Nanobody substitutions against a Microviridae nonstructural protein

Target, a nonstructural protein from Microviridae sp., or possibly one domain of it: MLVFTVRDAKAEAYMSPFYMKTRGEALRAFMDTVGNPDHLFSKHPEDYSLYALGAFDDSNGTFSLLQEPEFMGSAVDLVKPTA

Starting nanobody (VHH): QVQLVESGGGLVQPGGSLRLSCAASGSGYRIYLIGWYRQAPGEQRESVASMQGTGRTHYADSVKGRFTISRDNAKNTVALQMNSLKPEDTAVYYCHALILLRGEINDYWGQGTQVTVSS

Here is the predicted structure of the unmutated complex.
């Protein structure tokens, strides 16, 4: 399992982490949330960015964390699909 | 089908420069994120620089001000200009992209190119 979070730049904090099998699944989930007009990510897209944190091995309950969060994309770049 | 093909690695003295290039082949895909990772022996692979589909860039703190990621839209290539190289920059450098193809977003990786900074 890979571990991801969203950083809220205005709060200067990372949100509760979540798990996905791949980076692509995490990006799709983030994009779907950004596409919801009632969600904070859509309302304030300049404040939210997706990061990878590492991996969680569900066979032994251990984390293998990256030395620093790995940037994966910002909501502002995803909220305005081009026409 | 998408393939990432890298070039430009080599041996260079401290303070020198190198330019890496990555070409993405094929059609029918959309790139959401493309950039460069590196891995030194015995270390984790780490993100170095990336560019989103809109052209917005992001850099690891250790390379800010020294490395520049750029895009050639006509050739669908991404380059990493590496200036003021240090021995600590020695690693295998990989092109990486998150690409939408046939309804799925997946990781794509190049083969890696060795960069060695040694006096």
């Amino acid at each position: 399992m890979l571990v991801f979070t969203v950083r809220d730049a205005k709060a200067e904090a990372y949100m509760s982490p979540f798990y996905m099998k791949t980076r692509g699944e995490a990006l799709r989930a983030f994009m779907d949330t950004v596409g919801n007009p009632d969600h904070l990510f859509s309302k304030h897209p300049e404040d939210y960015s997706l990061y990878a944190l590492g991996a969680f091995d569900d066979s032994n309950g251990t984390f293998s964390l990256l030395q620093e969060p790995e940037f994966m994309g910002s909501a502002v770049d995803l909220v305005k699909p081009t026409a | 089908q998408v393939q990432l093909v890298e070039s430009g690695g080599g041996l260079v003295q401290p303070g020198g420069s190198l330019r890496l290039s990555c070409a993405a082949s094929g059609s029918g895909y959309r790139i959401y994120l493309i950039g460069w990772y590196r891995q030194a022996p015995g270390e984790q692979r780490e993100s170095v620089a990336s560019m989103q589909g809109t052209g917005r860039t992001h850099y690891a703190d250790s390379v800010k001000g020294r490395f520049t990621i750029s895009r050639d839209n006509a050739k669908n290539t991404v380059a990493l200009q590496m200036n003021s190289l240090k021995p600590e920059d020695t690693a295998v450098y990989y092109c990486h992209a998150l690409i939408l193809l046939r309804g799925e977003i997946n990781d794509y990786w190049g083969q890696g190119t060795q960069v060695t900074v040694s006096s």

The site spans a target helix bearing Arg23, Leu27, Arg28 and Met31, and a strand and adjoining loop running from Glu70 to Asp77. At the start, the nanobody's CDR3 lies against the helix, CDR2 covers the strand and Asp77, and CDR1 reaches both helix and strand. The framework meets target Leu65 and Glu70. Numbering is sequential along each chain, with no antibody scheme applied, and every substitution is in the nanobody. All structures and outcomes here are computed predictions, not laboratory measurements.

1. p.Asp107Ser is predicted to impair binding severely. In the parent sequence, meaning the best design so far, this CDR3 aspartate rests against target Arg23. With serine, the nanobody cannot be placed reliably, possibly because it needs a negative charge near that arginine.

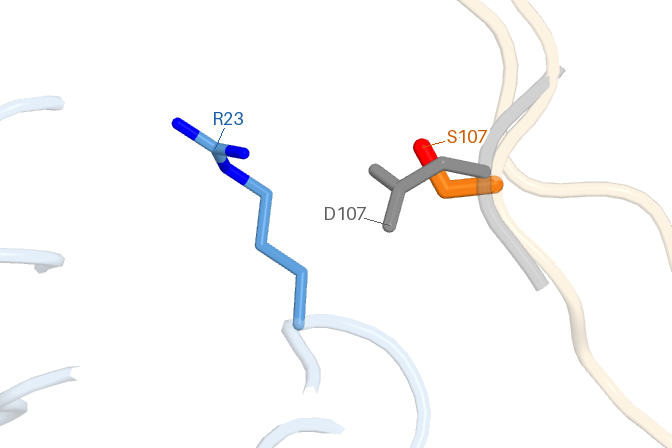
p.Asp107Ser laid onto the parent pose, with the old side chain in gray, the new one in orange and target Arg23 in blue. Throughout, dashed lines are the polar contacts of just the one model drawn; the text follows the consensus of the predictions, so the two can differ.

2. p.Arg30Leu scores above the parent sequence and is carried forward. The CDR1 arginine has no stable partner, whereas leucine lies against Pro81, Thr82 and Ala83 in the target's C-terminal tail. Binder Ile31 adds a backbone hydrogen bond with target Thr82, and binder Tyr32 reaches target Leu78 and Pro81. A nonpolar side chain probably helps the tail settle against CDR1.

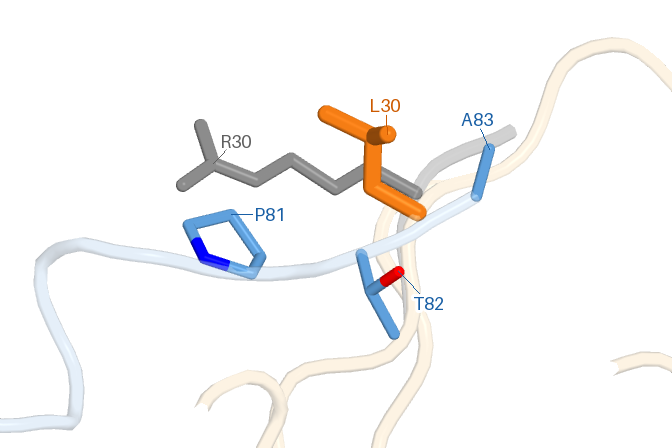
p.Arg30Leu with target Pro81, Thr82 and Ala83.

3. p.Asp107Asn gives a large predicted loss. The aspartate's contact with target Arg23 gives way to a complex with no dependable arrangement. Asparagine is almost the same shape but neutral, which strengthens the inference that charge matters here.

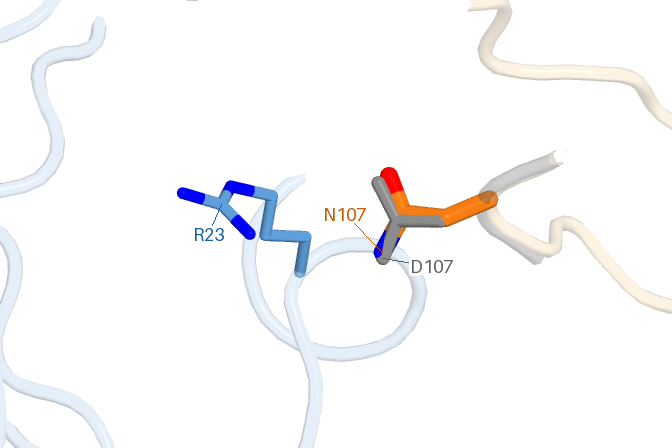
p.Asp107Asn laid onto the parent pose beside target Arg23.

4. p.Gln52Leu scores far below the parent sequence. Leucine keeps this CDR2 position against target Phe71, Gly73 and Asp77, but cannot make glutamine's hydrogen bonds to Asp77 and the Ser74 backbone. Some contacts with the target's tail also disappear. Nonpolar contact alone seems a poor exchange for those polar bonds.

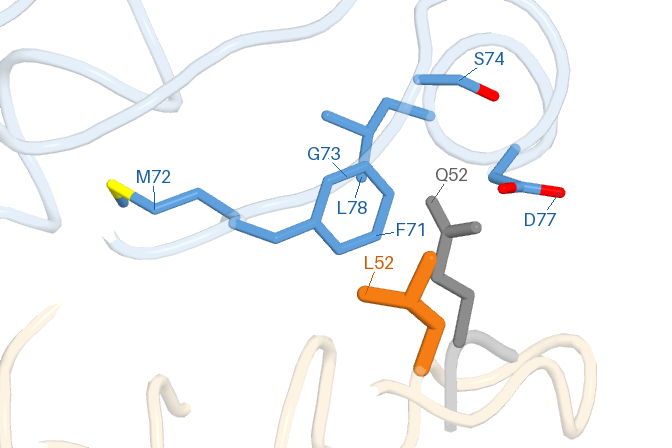
p.Gln52Leu with target Phe71 to Ser74, Asp77 and Leu78.

5. p.Gln52Tyr is predicted to improve binding and joins Leu30 in the parent sequence. Tyrosine trades glutamine's hydrogen bonds for a bond to the backbone of target Met72, and lies against Met72, Gly73, Asp77 and Leu78. Binder Tyr32 gains target Val79 and Lys80, although CDR1 lets go of target Met31 and Thr82. The likely advantage is a broad ring that still offers a polar group.

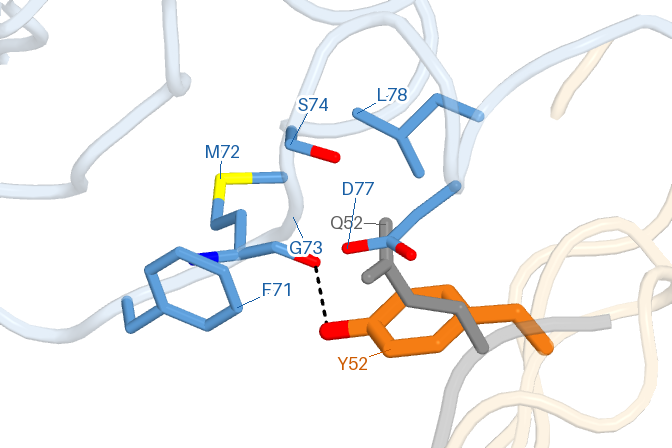
p.Gln52Tyr with target Phe71 to Ser74, Asp77 and Leu78.

6. p.Leu100Glu leaves predicted binding about level, so the parent sequence stays. The CDR3 leucine touches target Lys80, while glutamate forms a salt bridge with target Arg28. Other contacts shift in both directions. The new charge pair may only repay the lost packing and the cost of stripping water from a carboxylate.

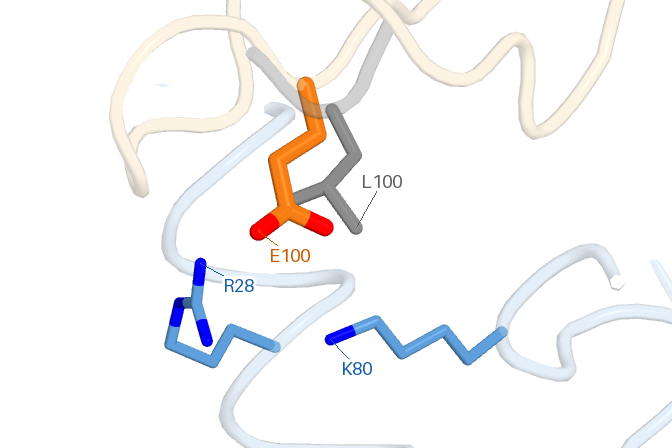
p.Leu100Glu with target Arg28 and Lys80.

7. p.Arg56Asn brings a predicted loss. The salt bridge from this CDR2 arginine to target Asp77 becomes a hydrogen bond and close contact from a neutral amide. Binder Tyr32 also loses target Leu78, Val79 and Lys80, despite new backbone bonds to the tail nearby. Either the missing charge or that rearrangement could be responsible.

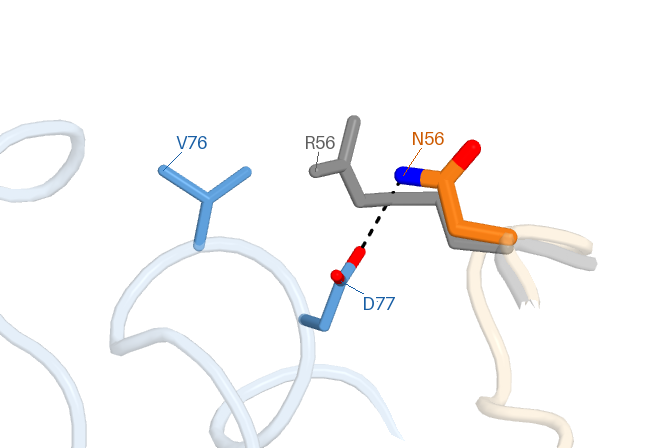
p.Arg56Asn with target Val76 and Asp77.

8. With p.Leu98Phe, the variant scores far below the parent sequence. The CDR3 leucine touches target Arg23, and phenylalanine extends to Gly24, Leu27 and Met72 as well. However, binder Tyr32 loses target Leu27 and Leu78, and binder Leu30 loses target Ala83. The ring may win its extra contacts by crowding its neighbours out of place.

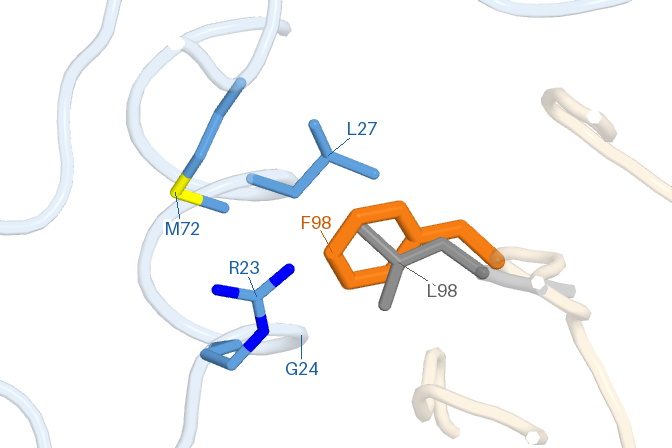
p.Leu98Phe with target Arg23, Gly24, Leu27 and Met72.

9. p.Arg56Trp is predicted to impair binding greatly. Arginine pairs with target Asp77, whereas the tryptophan variant yields no trustworthy complex. Since neutral asparagine costs less, the bulky indole probably adds a problem of fit to the loss of charge.

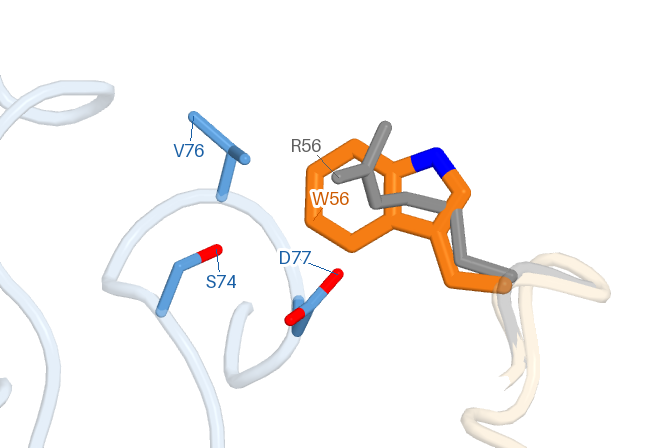
p.Arg56Trp laid onto the parent pose near target Ser74, Val76 and Asp77.

10. p.Leu30Arg/p.Tyr52Met/p.Leu101Val produces a large predicted loss. Binder Arg30 gives up leucine's contacts with target Pro81 and Ala83. Binder Met52 still covers the strand but lacks the hydrogen bond to the target Met72 backbone. Neither side chain at CDR3 position 101 has a lasting target contact. The first two substitutions are the likelier causes, though this variant cannot separate them.

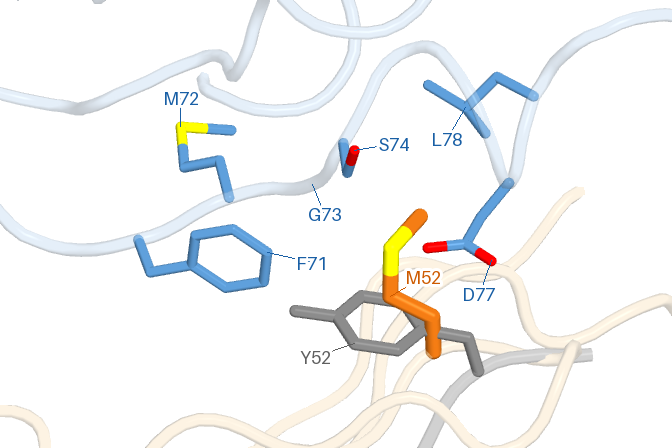
p.Tyr52Met with target Phe71 to Ser74, Asp77 and Leu78.

11. p.Tyr32Phe scores below the parent sequence. The CDR1 ring stays against target Leu27, Val79, Lys80 and Pro81, and exchanges Leu78 for Met31. The hydroxyl appears useful, but it has no modelled hydrogen bond to the target, and the contacts do not clearly explain the loss.

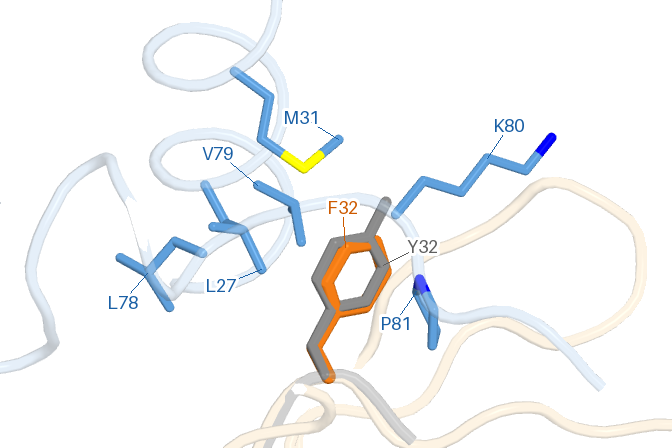
p.Tyr32Phe with target Leu27, Met31 and Leu78 to Pro81.

12. For p.Tyr32Phe/p.Tyr52Ile/p.Thr54Asp, the predicted loss is large. In the parent sequence, the tyrosines together cover helix, strand and tail, while CDR2 Thr54 only grazes target Val76, Asp77 and Val79. The variant has no reliable placement. Removing the ring at binder position 52 and setting an acid near target Asp77 are both plausible causes, but neither is isolated.

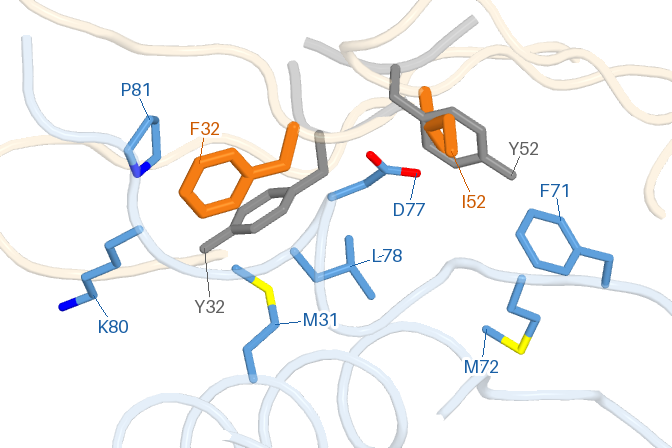
p.Tyr32Phe/p.Tyr52Ile with target Met31, Phe71, Met72, Asp77, Leu78, Lys80 and Pro81.

13. p.Tyr52Gly is predicted to impair binding sharply. Glycine removes the ring that covers target Met72, Gly73, Asp77 and Leu78, along with its hydrogen bond, and no convincing complex emerges. It probably leaves a gap and may also make CDR2 more flexible.

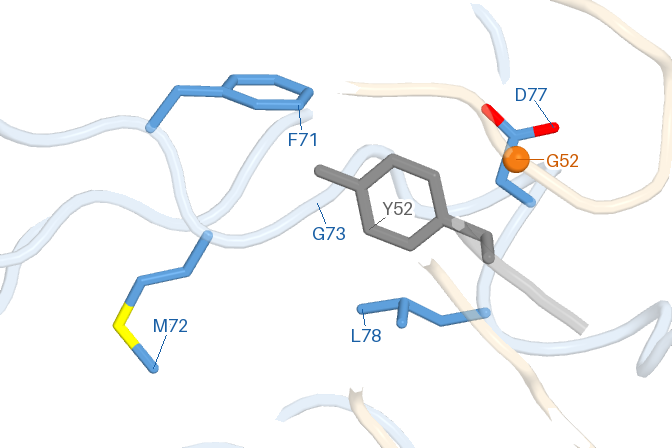
p.Tyr52Gly with target Phe71, Met72, Gly73, Asp77 and Leu78.

14. p.Ile105Val scores far below the parent sequence. The CDR3 isoleucine sits against target Gly24 and Arg28, whereas valine meets Arg28 and Met31 and makes a backbone hydrogen bond to Arg28. Framework Tyr37 loses its hydrogen bond to target Glu70 and touches target Arg23. Removing a single carbon thus seems to shift how the whole nanobody sits.

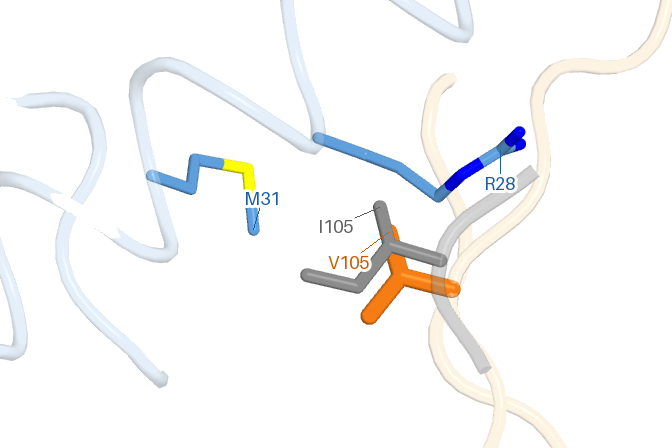
p.Ile105Val with target Arg28 and Met31, the parent binder laid onto the variant's pose.

15. p.Tyr52Phe is predicted to impair binding. Phenylalanine retains tyrosine's packing partners and adds target Phe71, but cannot hydrogen-bond to the target Met72 backbone. Contacts along the tail also rearrange. The loss is smaller than with glycine, suggesting that both ring and hydroxyl contribute.

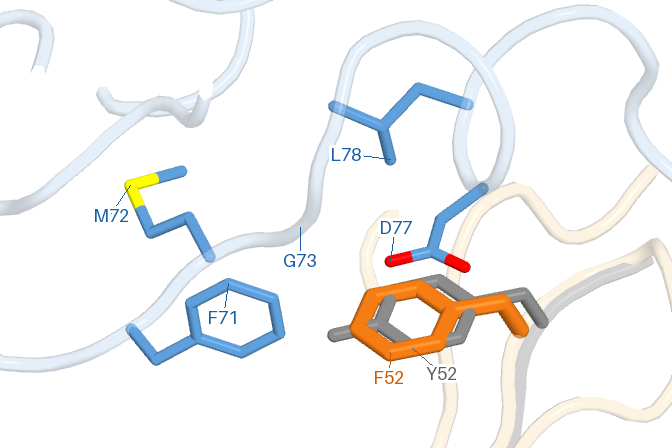
p.Tyr52Phe with target Phe71, Met72, Gly73, Asp77 and Leu78.

16. p.Tyr32His/p.Ile105Phe/p.Asp107Leu results in a large predicted loss. All the original residues touch the target helix: tyrosine at Leu27, isoleucine at Gly24 and Arg28, and aspartate at Arg23. The new complex is too uncertain to interpret. Losing binder Asp107 could suffice, judging by its single substitutions, but the share of each change is unknown.

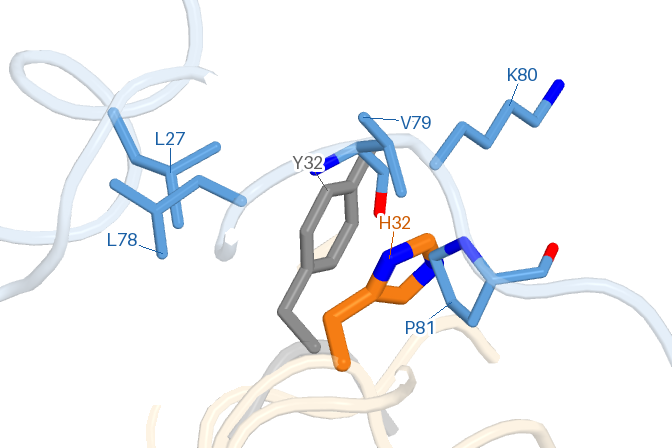
p.Tyr32His laid onto the parent pose with target Leu27 and Leu78 to Pro81.

17. p.Leu33Ile/p.Arg56Asn/p.Leu100Glu gives a predicted gain and becomes the parent sequence. In CDR1, Leu33 only brushes target Met72 and Leu78, while Ile33 settles against Leu78. Binder Asn56 replaces the salt bridge to target Asp77 with a hydrogen bond, and binder Glu100 leaves target Lys80 to pair with Arg28. Alone, p.Arg56Asn is a loss and p.Leu100Glu is neutral. The gain could therefore come from isoleucine or from cooperation among the substitutions, since p.Leu33Ile is not isolated.

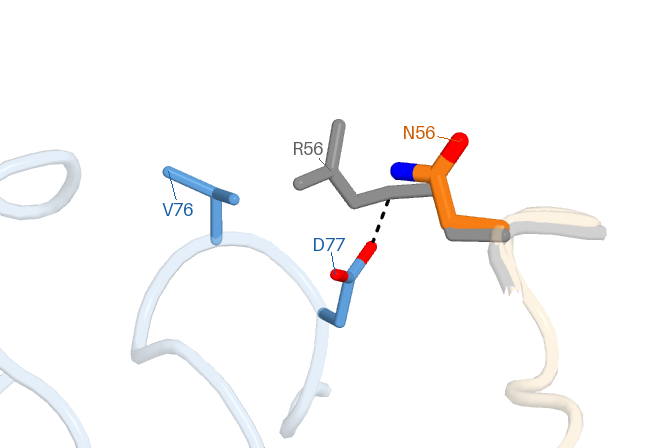
p.Arg56Asn, from the combined variant, with target Val76 and Asp77.

18. p.Leu30Arg scores below the new parent sequence. Leucine touches target Lys80 and Pro81, while arginine keeps only Pro81, and binder Tyr32 loses target Val79 and Lys80. As in variant 2, leucine appears better suited to holding the tail. A positive charge near target Lys80 may also be unfavorable.

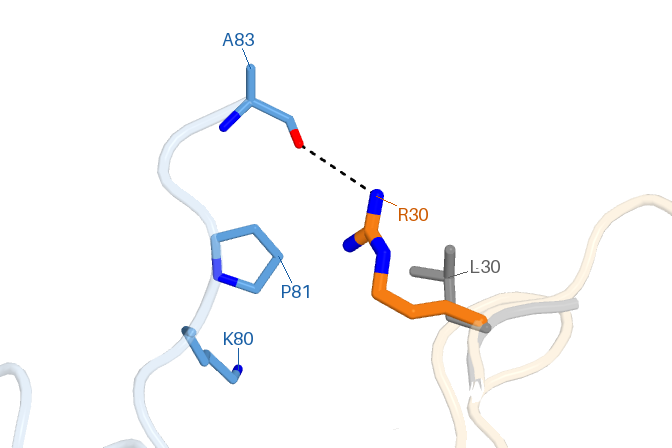
p.Leu30Arg with target Lys80, Pro81 and Ala83.

19. p.Leu30Ala/p.Tyr32Leu/p.Leu98Gln is predicted to impair binding severely. Binder Ala30 loses target Lys80, binder Leu32 loses target Val79 and Lys80, and binder Gln98 keeps target Leu27 but leaves Arg23. That arginine gains a hydrogen bond from binder Tyr37 and a salt bridge with binder Asp107. These polar bonds apparently do not offset the reduced packing, though no single substitution can be blamed.

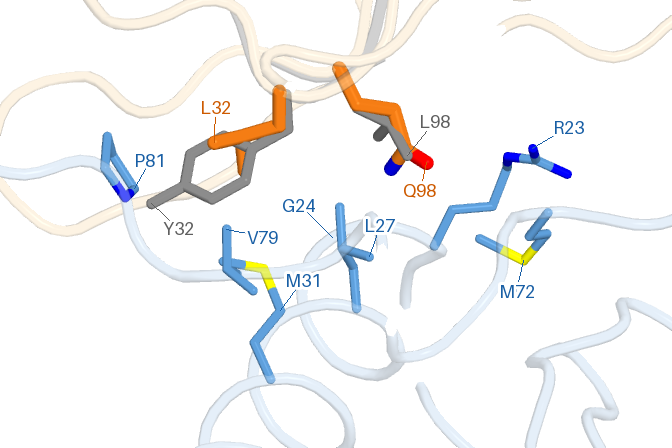
p.Tyr32Leu/p.Leu98Gln with target Arg23, Gly24, Leu27, Met31, Met72, Val79 and Pro81.

The best design overall is variant 17, which carries p.Arg30Leu/p.Leu33Ile/p.Gln52Tyr/p.Arg56Asn/p.Leu100Glu. It scores far above the starting nanobody, and its interface is predicted with confidence.

Final sequence: QVQLVESGGGLVQPGGSLRLSCAASGSGYLIYIIGWYRQAPGEQRESVASMYGTGNTHYADSVKGRFTISRDNAKNTVALQMNSLKPEDTAVYYCHALIELRGEINDYWGQGTQVTVSS

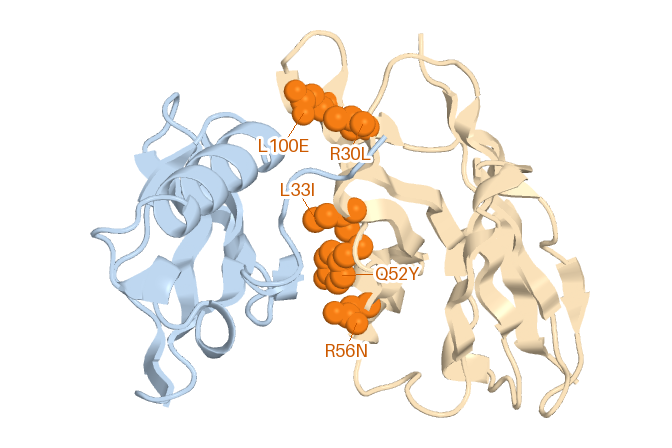
The whole final complex, with the target in pale blue, the binder in pale orange and the side chains that differ from the start as orange spheres.

Against the target's strand and tail, the predictions favor nonpolar packing combined with well-placed polar groups. Binder position 52 does best with tyrosine, whose ring covers the surface while its hydroxyl bonds to the target Met72 backbone. Position 32, spanning helix and tail, also prefers tyrosine to phenylalanine, and position 30 prefers leucine to arginine. Binder Ile33, Asn56 and Glu100, facing target Leu78, Asp77 and Arg28 respectively, are supported only as a set.

Against the helix, the predictions favor a closely fitted CDR3, with leucine at 98, isoleucine at 105 and a negatively charged aspartate at 107 beside target Arg23. Binder Tyr37, Gln44, Ser47 and His58 also contact the target between Leu65 and Phe71, but their preferences are untested. The changes to avoid are neutralizing binder position 107, shortening 105, placing a bulky aromatic at 56 or 98, and removing the hydrogen-bonding group at 52. An added contact or salt bridge does not by itself signal a predicted gain, particularly when neighbouring residues lose their hold on the target.